Target, a DUF3263 domain-containing protein from Rhodococcus opacus: MDRNMELLEFARRWKHWGGGPEGDIFVTFGLSAQEYFRRVHGLLDTIAARYLTPTETQDLKTICLARLGRHSGPRYVDSGTLNR

Starting binder, a nanobody: QVQLVESGGGLVQAGGSLKVSCAASGRTSSIYATAWFRQAPGKEREFVSGITYDGITLYADSVKGRFTISRDNTKNTVSLQMDSLKPEDTAVYYCAATTKPAGNGLSVSFYDYWGQGTQVTVSS

Predicted starting complex, target first:
Amino acid sequence: MDRNMELLEFARRWKHWGGGPEGDIFVTFGLSAQEYFRRVHGLLDTIAARYLTPTETQDLKTICLARLGRHSGPRYVDSGTLNR
Amino acid sequence: QVQLVESGGGLVQAGGSLKVSCAASGRTSSIYATAWFRQAPGKEREFVSGITYDGITLYADSVKGRFTISRDNTKNTVSLQMDSLKPEDTAVYYCAATTKPAGNGLSVSFYDYWGQGTQVTVSS
Repeated sequence: MDRNMELLEFARRWKHWGGGPEGDIFVTFGLSAQEYFRRVHGLLDTIAARYLTPTETQDLKTICLARLGRHSGPRYVDSGTLNR
Repeated sequence: QVQLVESGGGLVQAGGSLKVSCAASGRTSSIYATAWFRQAPGKEREFVSGITYDGITLYADSVKGRFTISRDNTKNTVSLQMDSLKPEDTAVYYCAATTKPAGNGLSVSFYDYWGQGTQVTVSS
């Protein structure tokens, strides 16, 4: 599975949980949450995301923008650390 | 419409176990995720654990390894097994369900339907 598909599938899997915990993102991809959602947001307008429905694409864009809109804000220890 | 009814709360000594259950009725096929929240006196309602319709679970760090969420689709019931209970777990536990297909399930605003709550009290 190519890297772009892996990034998109993780976001799709976690779509009810705001795109997933930053700890799980780091373990899976070695990325900060900010870098991960920046990459996913960029992929959603490319051919890599064509397998998603328009509704799924819009839901994931909304999640990415929400996670990216909190950049430079304080990080809450108890809200930023979730586990499976 | 969806109705949620919690059961199984009570008084238990520290180190003990308790199971709370959430029975859903009505248009249950429209539920995308079910979660447990809790609220201690003087505190805001906080996420405890959740499970999606396709089985993706999530736990707050404070309960990880001690609590287990499970779902029985034949009974439309979501349960939370709470082991190694601490006084800090004392709270009203609420079942919540969402019909939204995506969003931030840690936020109370994601959930459309709520039960009335069940009290869990852990004595030292």

The site comprised target helix residues R13, W14, D59 and I63 and loop residues K15, H16, W17, G18, P21 and D78. The nanobody, numbered sequentially along its chain, met it mainly through CDR2 and CDR3. Every structure and binding verdict here came from computation rather than experiment.

## Round 1

The edits were G50D in CDR2 and G103P and F110I in CDR3. G50 had grazed target W17, G103 had made backbone hydrogen bonds with target K15 and G18, and F110 had rested against target H16. With these edits, the target was predicted to find the nanobody a looser partner. No reliable pose emerged. Proline lacks an amide hydrogen and may have disrupted the backbone pairing, though the other edits could have contributed.

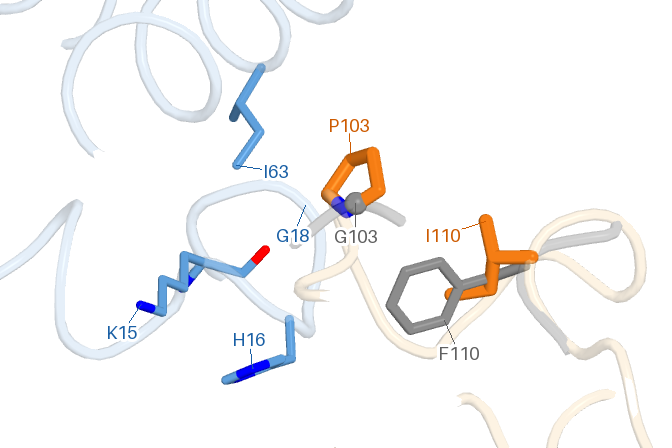
G103P and F110I laid onto the earlier pose near target K15, H16 and G18, with old side chains gray, new ones orange and target residues blue. Each close-up shows one of several predicted models, with close polar atoms joined by dashes; some don't hold up in repeat predictions, and the text doesn't count them.

## Round 2

T52P and I56S altered CDR2 of the starting design. T52 had contacted target H16 and W17, while I56 had touched target R13 and hydrogen-bonded to W17 through its backbone. Checked in silico, the pair looked like a downgrade. The complex could not be placed confidently. Proline may have distorted the loop, and serine offered little nonpolar surface.

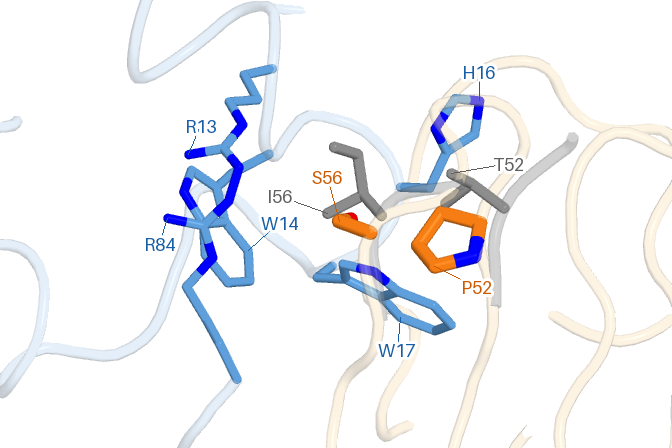
T52P and I56S laid onto the earlier pose beside target R13, H16 and W17.

## Round 3

L58F changed a CDR2 leucine lying against target W14 and W17, and G103S changed the glycine paired with the target backbone. Predicted binding went down, and the pose became uncertain. Phenylalanine may have crowded the tryptophans, or the CDR3 turn may have needed glycine's flexibility. The starting design remained the current lead.

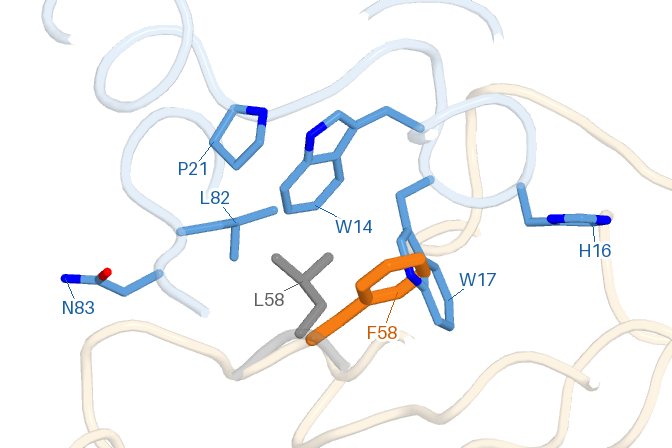
L58F laid onto the earlier pose near target W14, W17 and P21.

## Round 4

L106V and S107L fell in CDR3. L106 had brushed target W17 and L82, and S107 had no stable contact. The target was expected to find this version a tighter partner, and it became the current lead.

V106 only skimmed W17, and L107 made no lasting contact. The pose shifted, however: binder G103 added a backbone hydrogen bond with target W17, and binder N104 settled against target G18. The pair probably acted indirectly, by reshaping the loop.

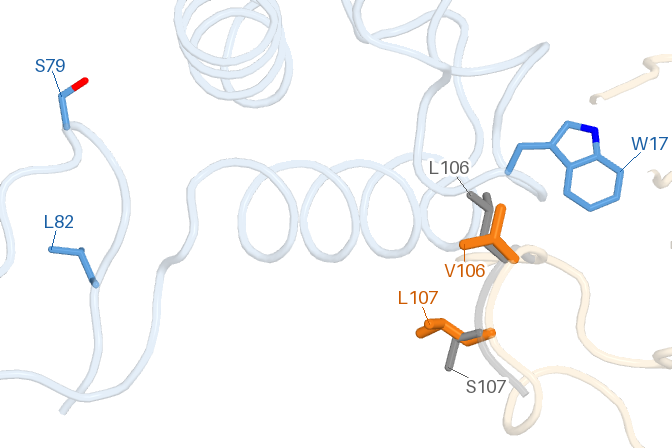
L106V and S107L near target W17, S79 and L82.

## Round 5

P101G, N104S and F110V all altered CDR3. P101 had hydrogen-bonded through its backbone to target H16, N104 had touched target G18, and F110 had flanked H16. In silico, this looked like a large downgrade, with no dependable pose. Glycine may have loosened the loop while the smaller valine uncovered H16.

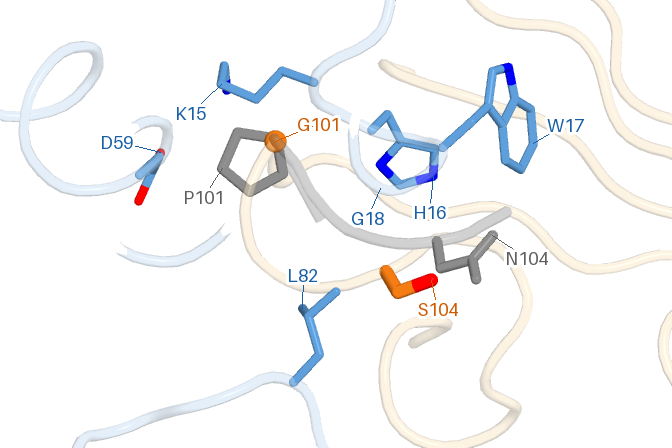
P101G and N104S near target K15, H16 and G18.

## Round 6

The edits were Y32K in CDR1 and T52S and Y59D in CDR2. Y32 had leaned on target H16, T52 had met H16 and W17, and binder Y59 had made no persistent contact. Modelled binding went up sharply, and all three edits joined the current lead.

K32 only grazed H16, S52 kept threonine's contacts, and the binder's new D59 did not engage the target. Binder A33 now lay against both H16 and W17. Removing the tyrosine ring or threonine's methyl group may have let those target side chains sit deeper, but no edit was tested alone.

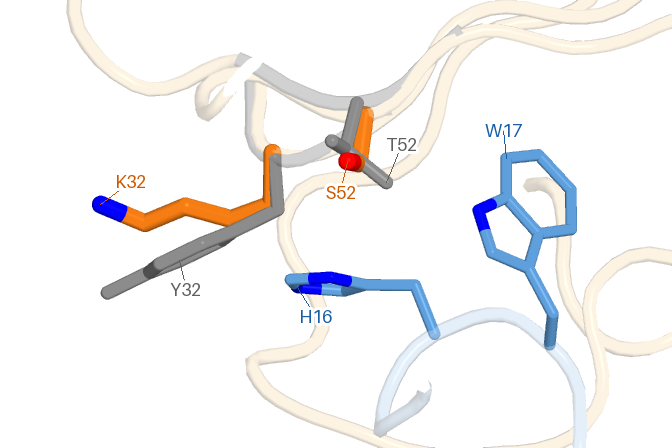
Y32K and T52S beside target H16 and W17, with the old binder laid onto the new pose.

## Round 7

I56L and L58R changed CDR2. In the current lead, I56 touched target R13, W14 and W17 and retained its backbone hydrogen bond, while L58 covered W14 and W17. The target was predicted to find this variant a looser partner.

L56 kept the same neighbours but lost the hydrogen bond. R58 traded W14 for target P21, and in the shifted pose binder A33 left H16. The tryptophans seemed to suit the original aliphatic pair better.

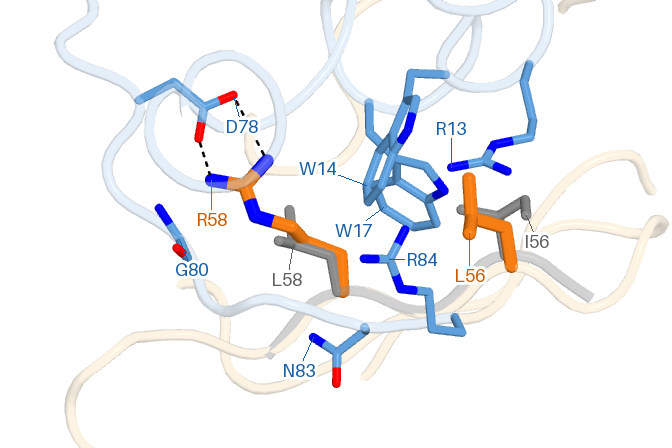
I56L and L58R near target R13, W14 and W17, with the old binder laid onto the new pose.

## Round 8

This round combined S52F, A102T and L107S. S52 had adjoined target H16 and W17, A102 in CDR3 had touched target K15 and D59, and L107 had no regular partner. The computed result looked like a major downgrade, without a trustworthy pose. A phenyl ring plausibly overfilled the space at 52, although the CDR3 edits could also have mattered.

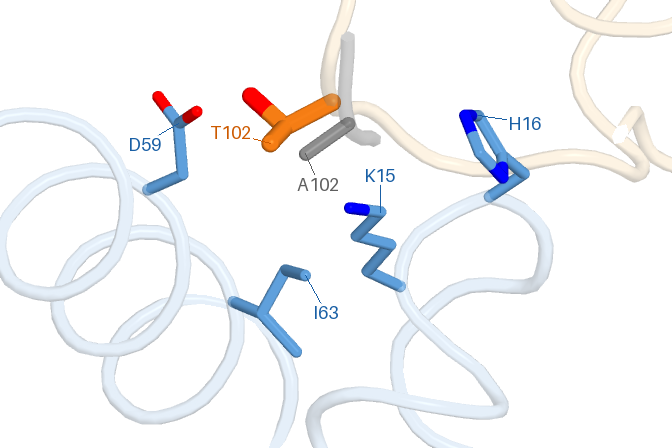
A102T laid onto the earlier pose near target K15, D59 and I63.

## Round 9

I56S replaced the isoleucine spanning target R13, W14 and W17, and N104D replaced the asparagine against target G18. Predicted binding fell steeply.

D104 touched W17 and G18 and formed a salt bridge with target R75, while S56 had only a hydrogen bond to W17. The pose moved, separating binder A33 from H16 and W17, and binder S52 from W17. The salt bridge apparently could not repay the lost packing.

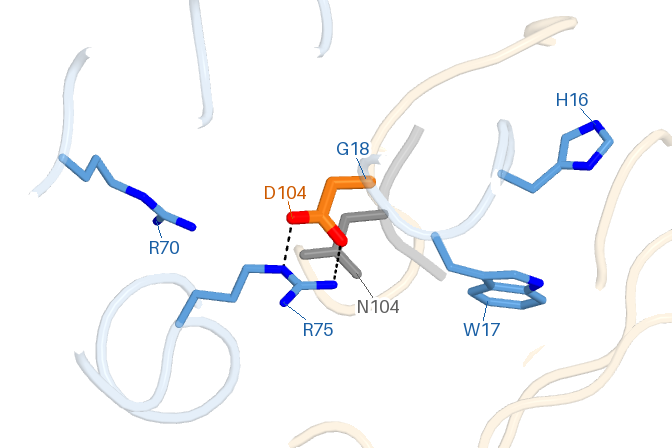
N104D near target W17, G18 and R75.

## Round 10

I51L and I56Y both lay in CDR2. I51 had lightly touched target W17, and I56 had bridged target R13, W14 and W17. The target was expected to find this a much looser partner.

L51 remained marginal. Y56 reached only R13, giving up both tryptophans and the backbone hydrogen bond, which suggested that a large ring fitted poorly there.

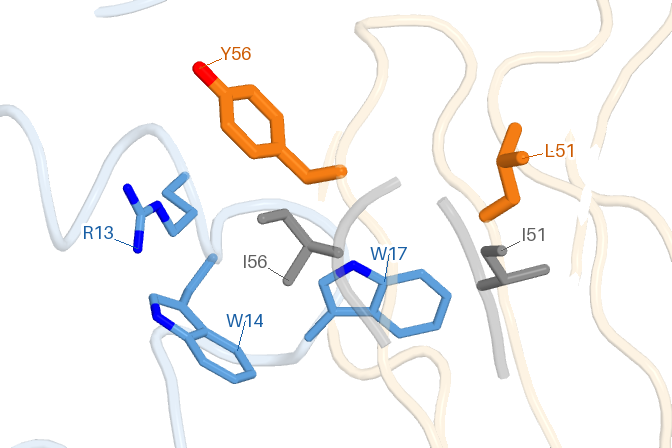
I51L and I56Y near target R13, W14 and W17.

## Round 11

I56S, at the contact with target R13, W14 and W17, was paired with L107S, at a position lacking steady contact. Checked in silico, it looked like a severe downgrade, and no convincing pose was found. Serine at 56 had now accompanied losses with different partner edits, pointing to a need for nonpolar bulk.

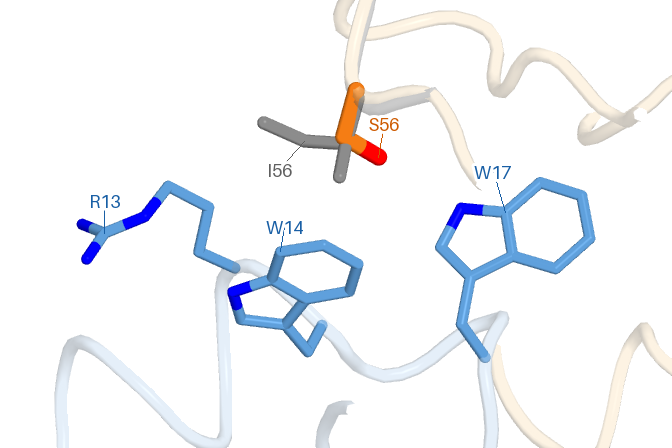
I56S laid onto the earlier pose beside target R13, W14 and W17.

## Round 12

K100R and F110K changed CDR3, where K100 had skimmed target H16 and F110 had pressed against it. Computed binding dropped a long way.

Both R100 and K110 merely brushed H16. With contact at 100 unchanged, the likelier cause was replacing a flat aromatic surface beside the histidine with a flexible, charged chain.

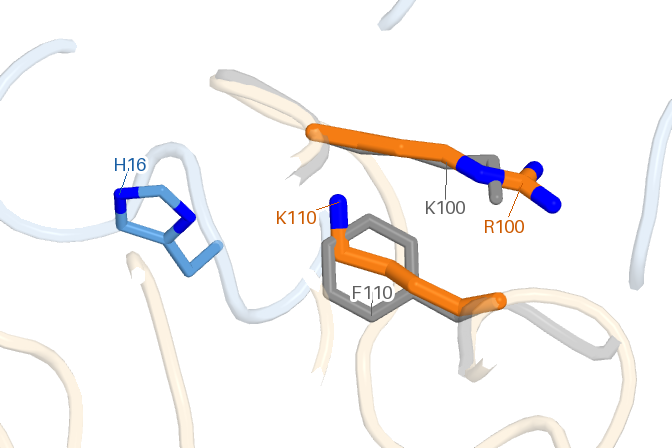
K100R and F110K around target H16, with the old binder laid onto the new pose.

## Round 13

The edits were S52D, Y53T and N104L. S52 had met target H16 and W17, Y53 in CDR2 had bordered H16, and N104 had touched target G18. The target was predicted to find the result a far weaker partner, and the pose was unresolved. Burying a charge at 52 or removing the ring at 53 could each have been costly.

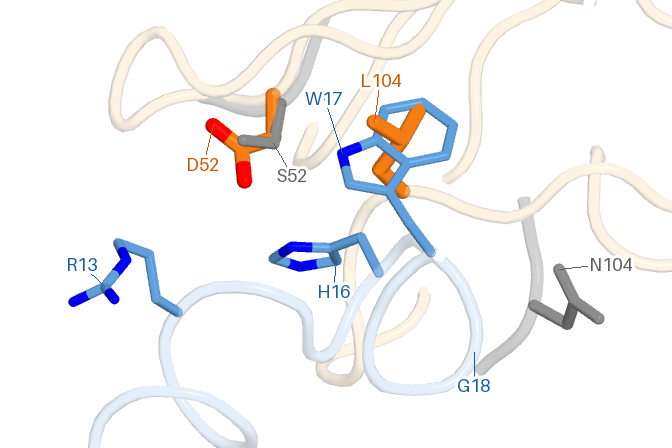
S52D and N104L laid onto the earlier pose near target H16, W17 and G18.

## Round 14

I56H and L58N replaced the aliphatic pair against target W14 and W17, and G105K replaced a CDR3 glycine whose backbone bonded to that of target H16. In silico, this looked like a heavy downgrade, with no credible placement. Polar side chains probably covered the tryptophans poorly, and lysine may have strained the turn.

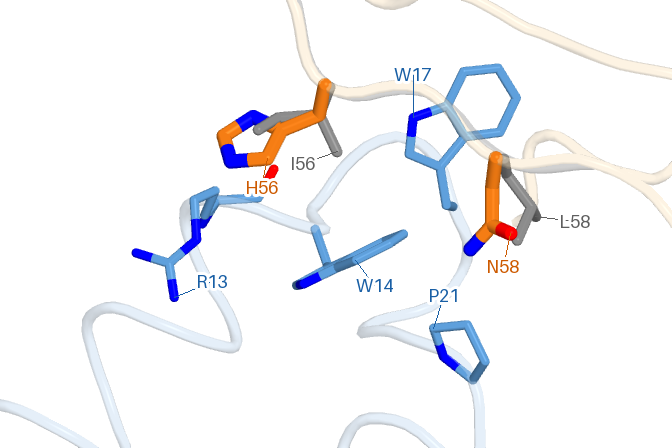
I56H and L58N laid onto the earlier pose near target R13, W14 and W17.

## Round 15

P101L and F110S changed CDR3 residues that had engaged target H16, the proline by a backbone hydrogen bond and the phenylalanine by packing. Modelled binding went down substantially.

L101 instead touched target K15 and D59, and S110 lost stable contact. As the pose shifted, binder A33 left H16 and W17, and binder L58 left target W14. Losing the hold on H16 seemed to unsettle the wider interface.

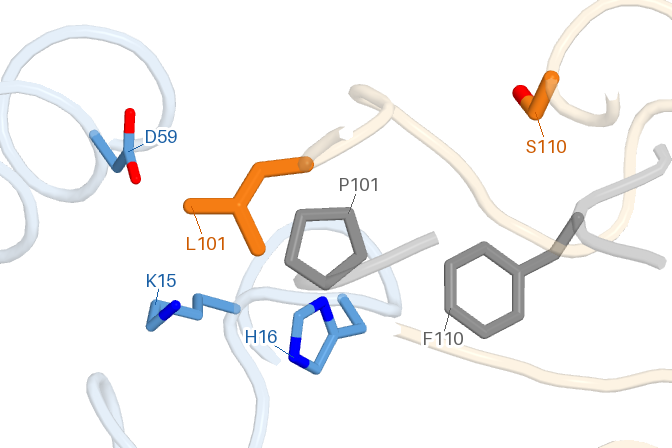
P101L and F110S near target K15, H16 and D59.

## Round 16

K32I, G50T and S52I introduced branched side chains. K32 had grazed target H16, G50 had grazed target W17, and S52 had contacted both. The target was expected to find this a much looser partner, and no well-defined pose appeared. Extra bulk at 50 and 52 may have crowded those rings.

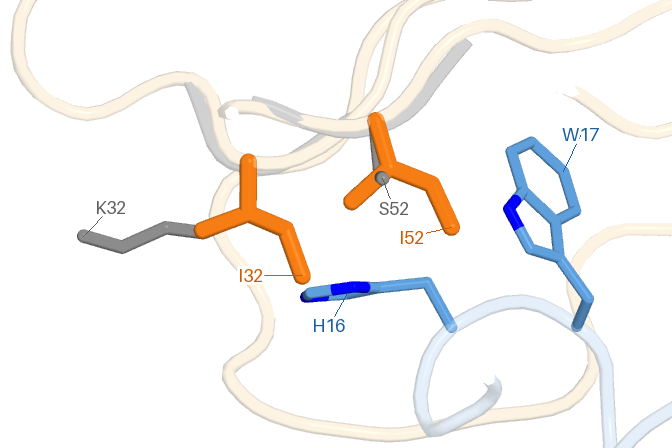
K32I and S52I laid onto the earlier pose beside target H16 and W17.

## Final design

The best design came from round 6 and carried Y32K, T52S, Y59D, L106V and S107L. It had a confidently modelled interface and was predicted to bind far better than the start.

Final sequence: QVQLVESGGGLVQAGGSLKVSCAASGRTSSIKATAWFRQAPGKEREFVSGISYDGITLDADSVKGRFTISRDNTKNTVSLQMDSLKPEDTAVYYCAATTKPAGNGVLVSFYDYWGQGTQVTVSS

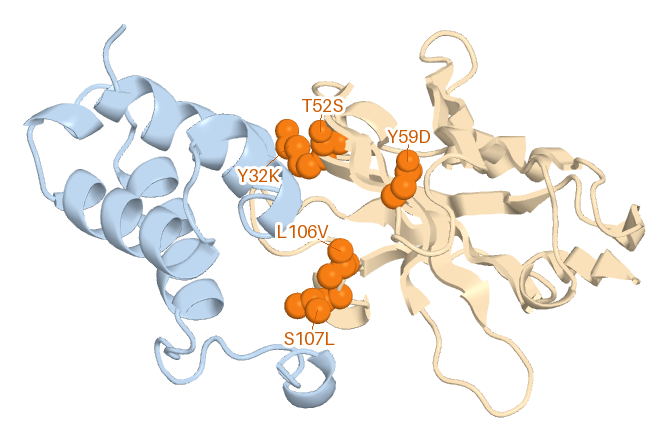
The whole final complex, with the target pale blue, the binder pale orange and side chains differing from the start as orange spheres.

## What the target wanted

The predictions favored enclosing target H16 and W17. On the binder, that meant small residues at A33, G50 and S52, aromatics at Y53 and F110 beside H16, and framework F47 against W17. Aliphatic I56 and L58 covered target W14 and W17, with I56 also supplying a backbone hydrogen bond.

In CDR3, they favored keeping P101, G103 and G105 for backbone hydrogen bonds along target K15 to G18, with A102 and N104 fitting alongside. Positions 32, 106 and 107 may have helped indirectly.

They disfavored bulk, charge or proline at 52, polar or aromatic replacements at 56 and 58, loss of the ring at 110, and replacing the CDR3 proline or glycines. Because edits always came in groups, these position-level preferences remained inferences.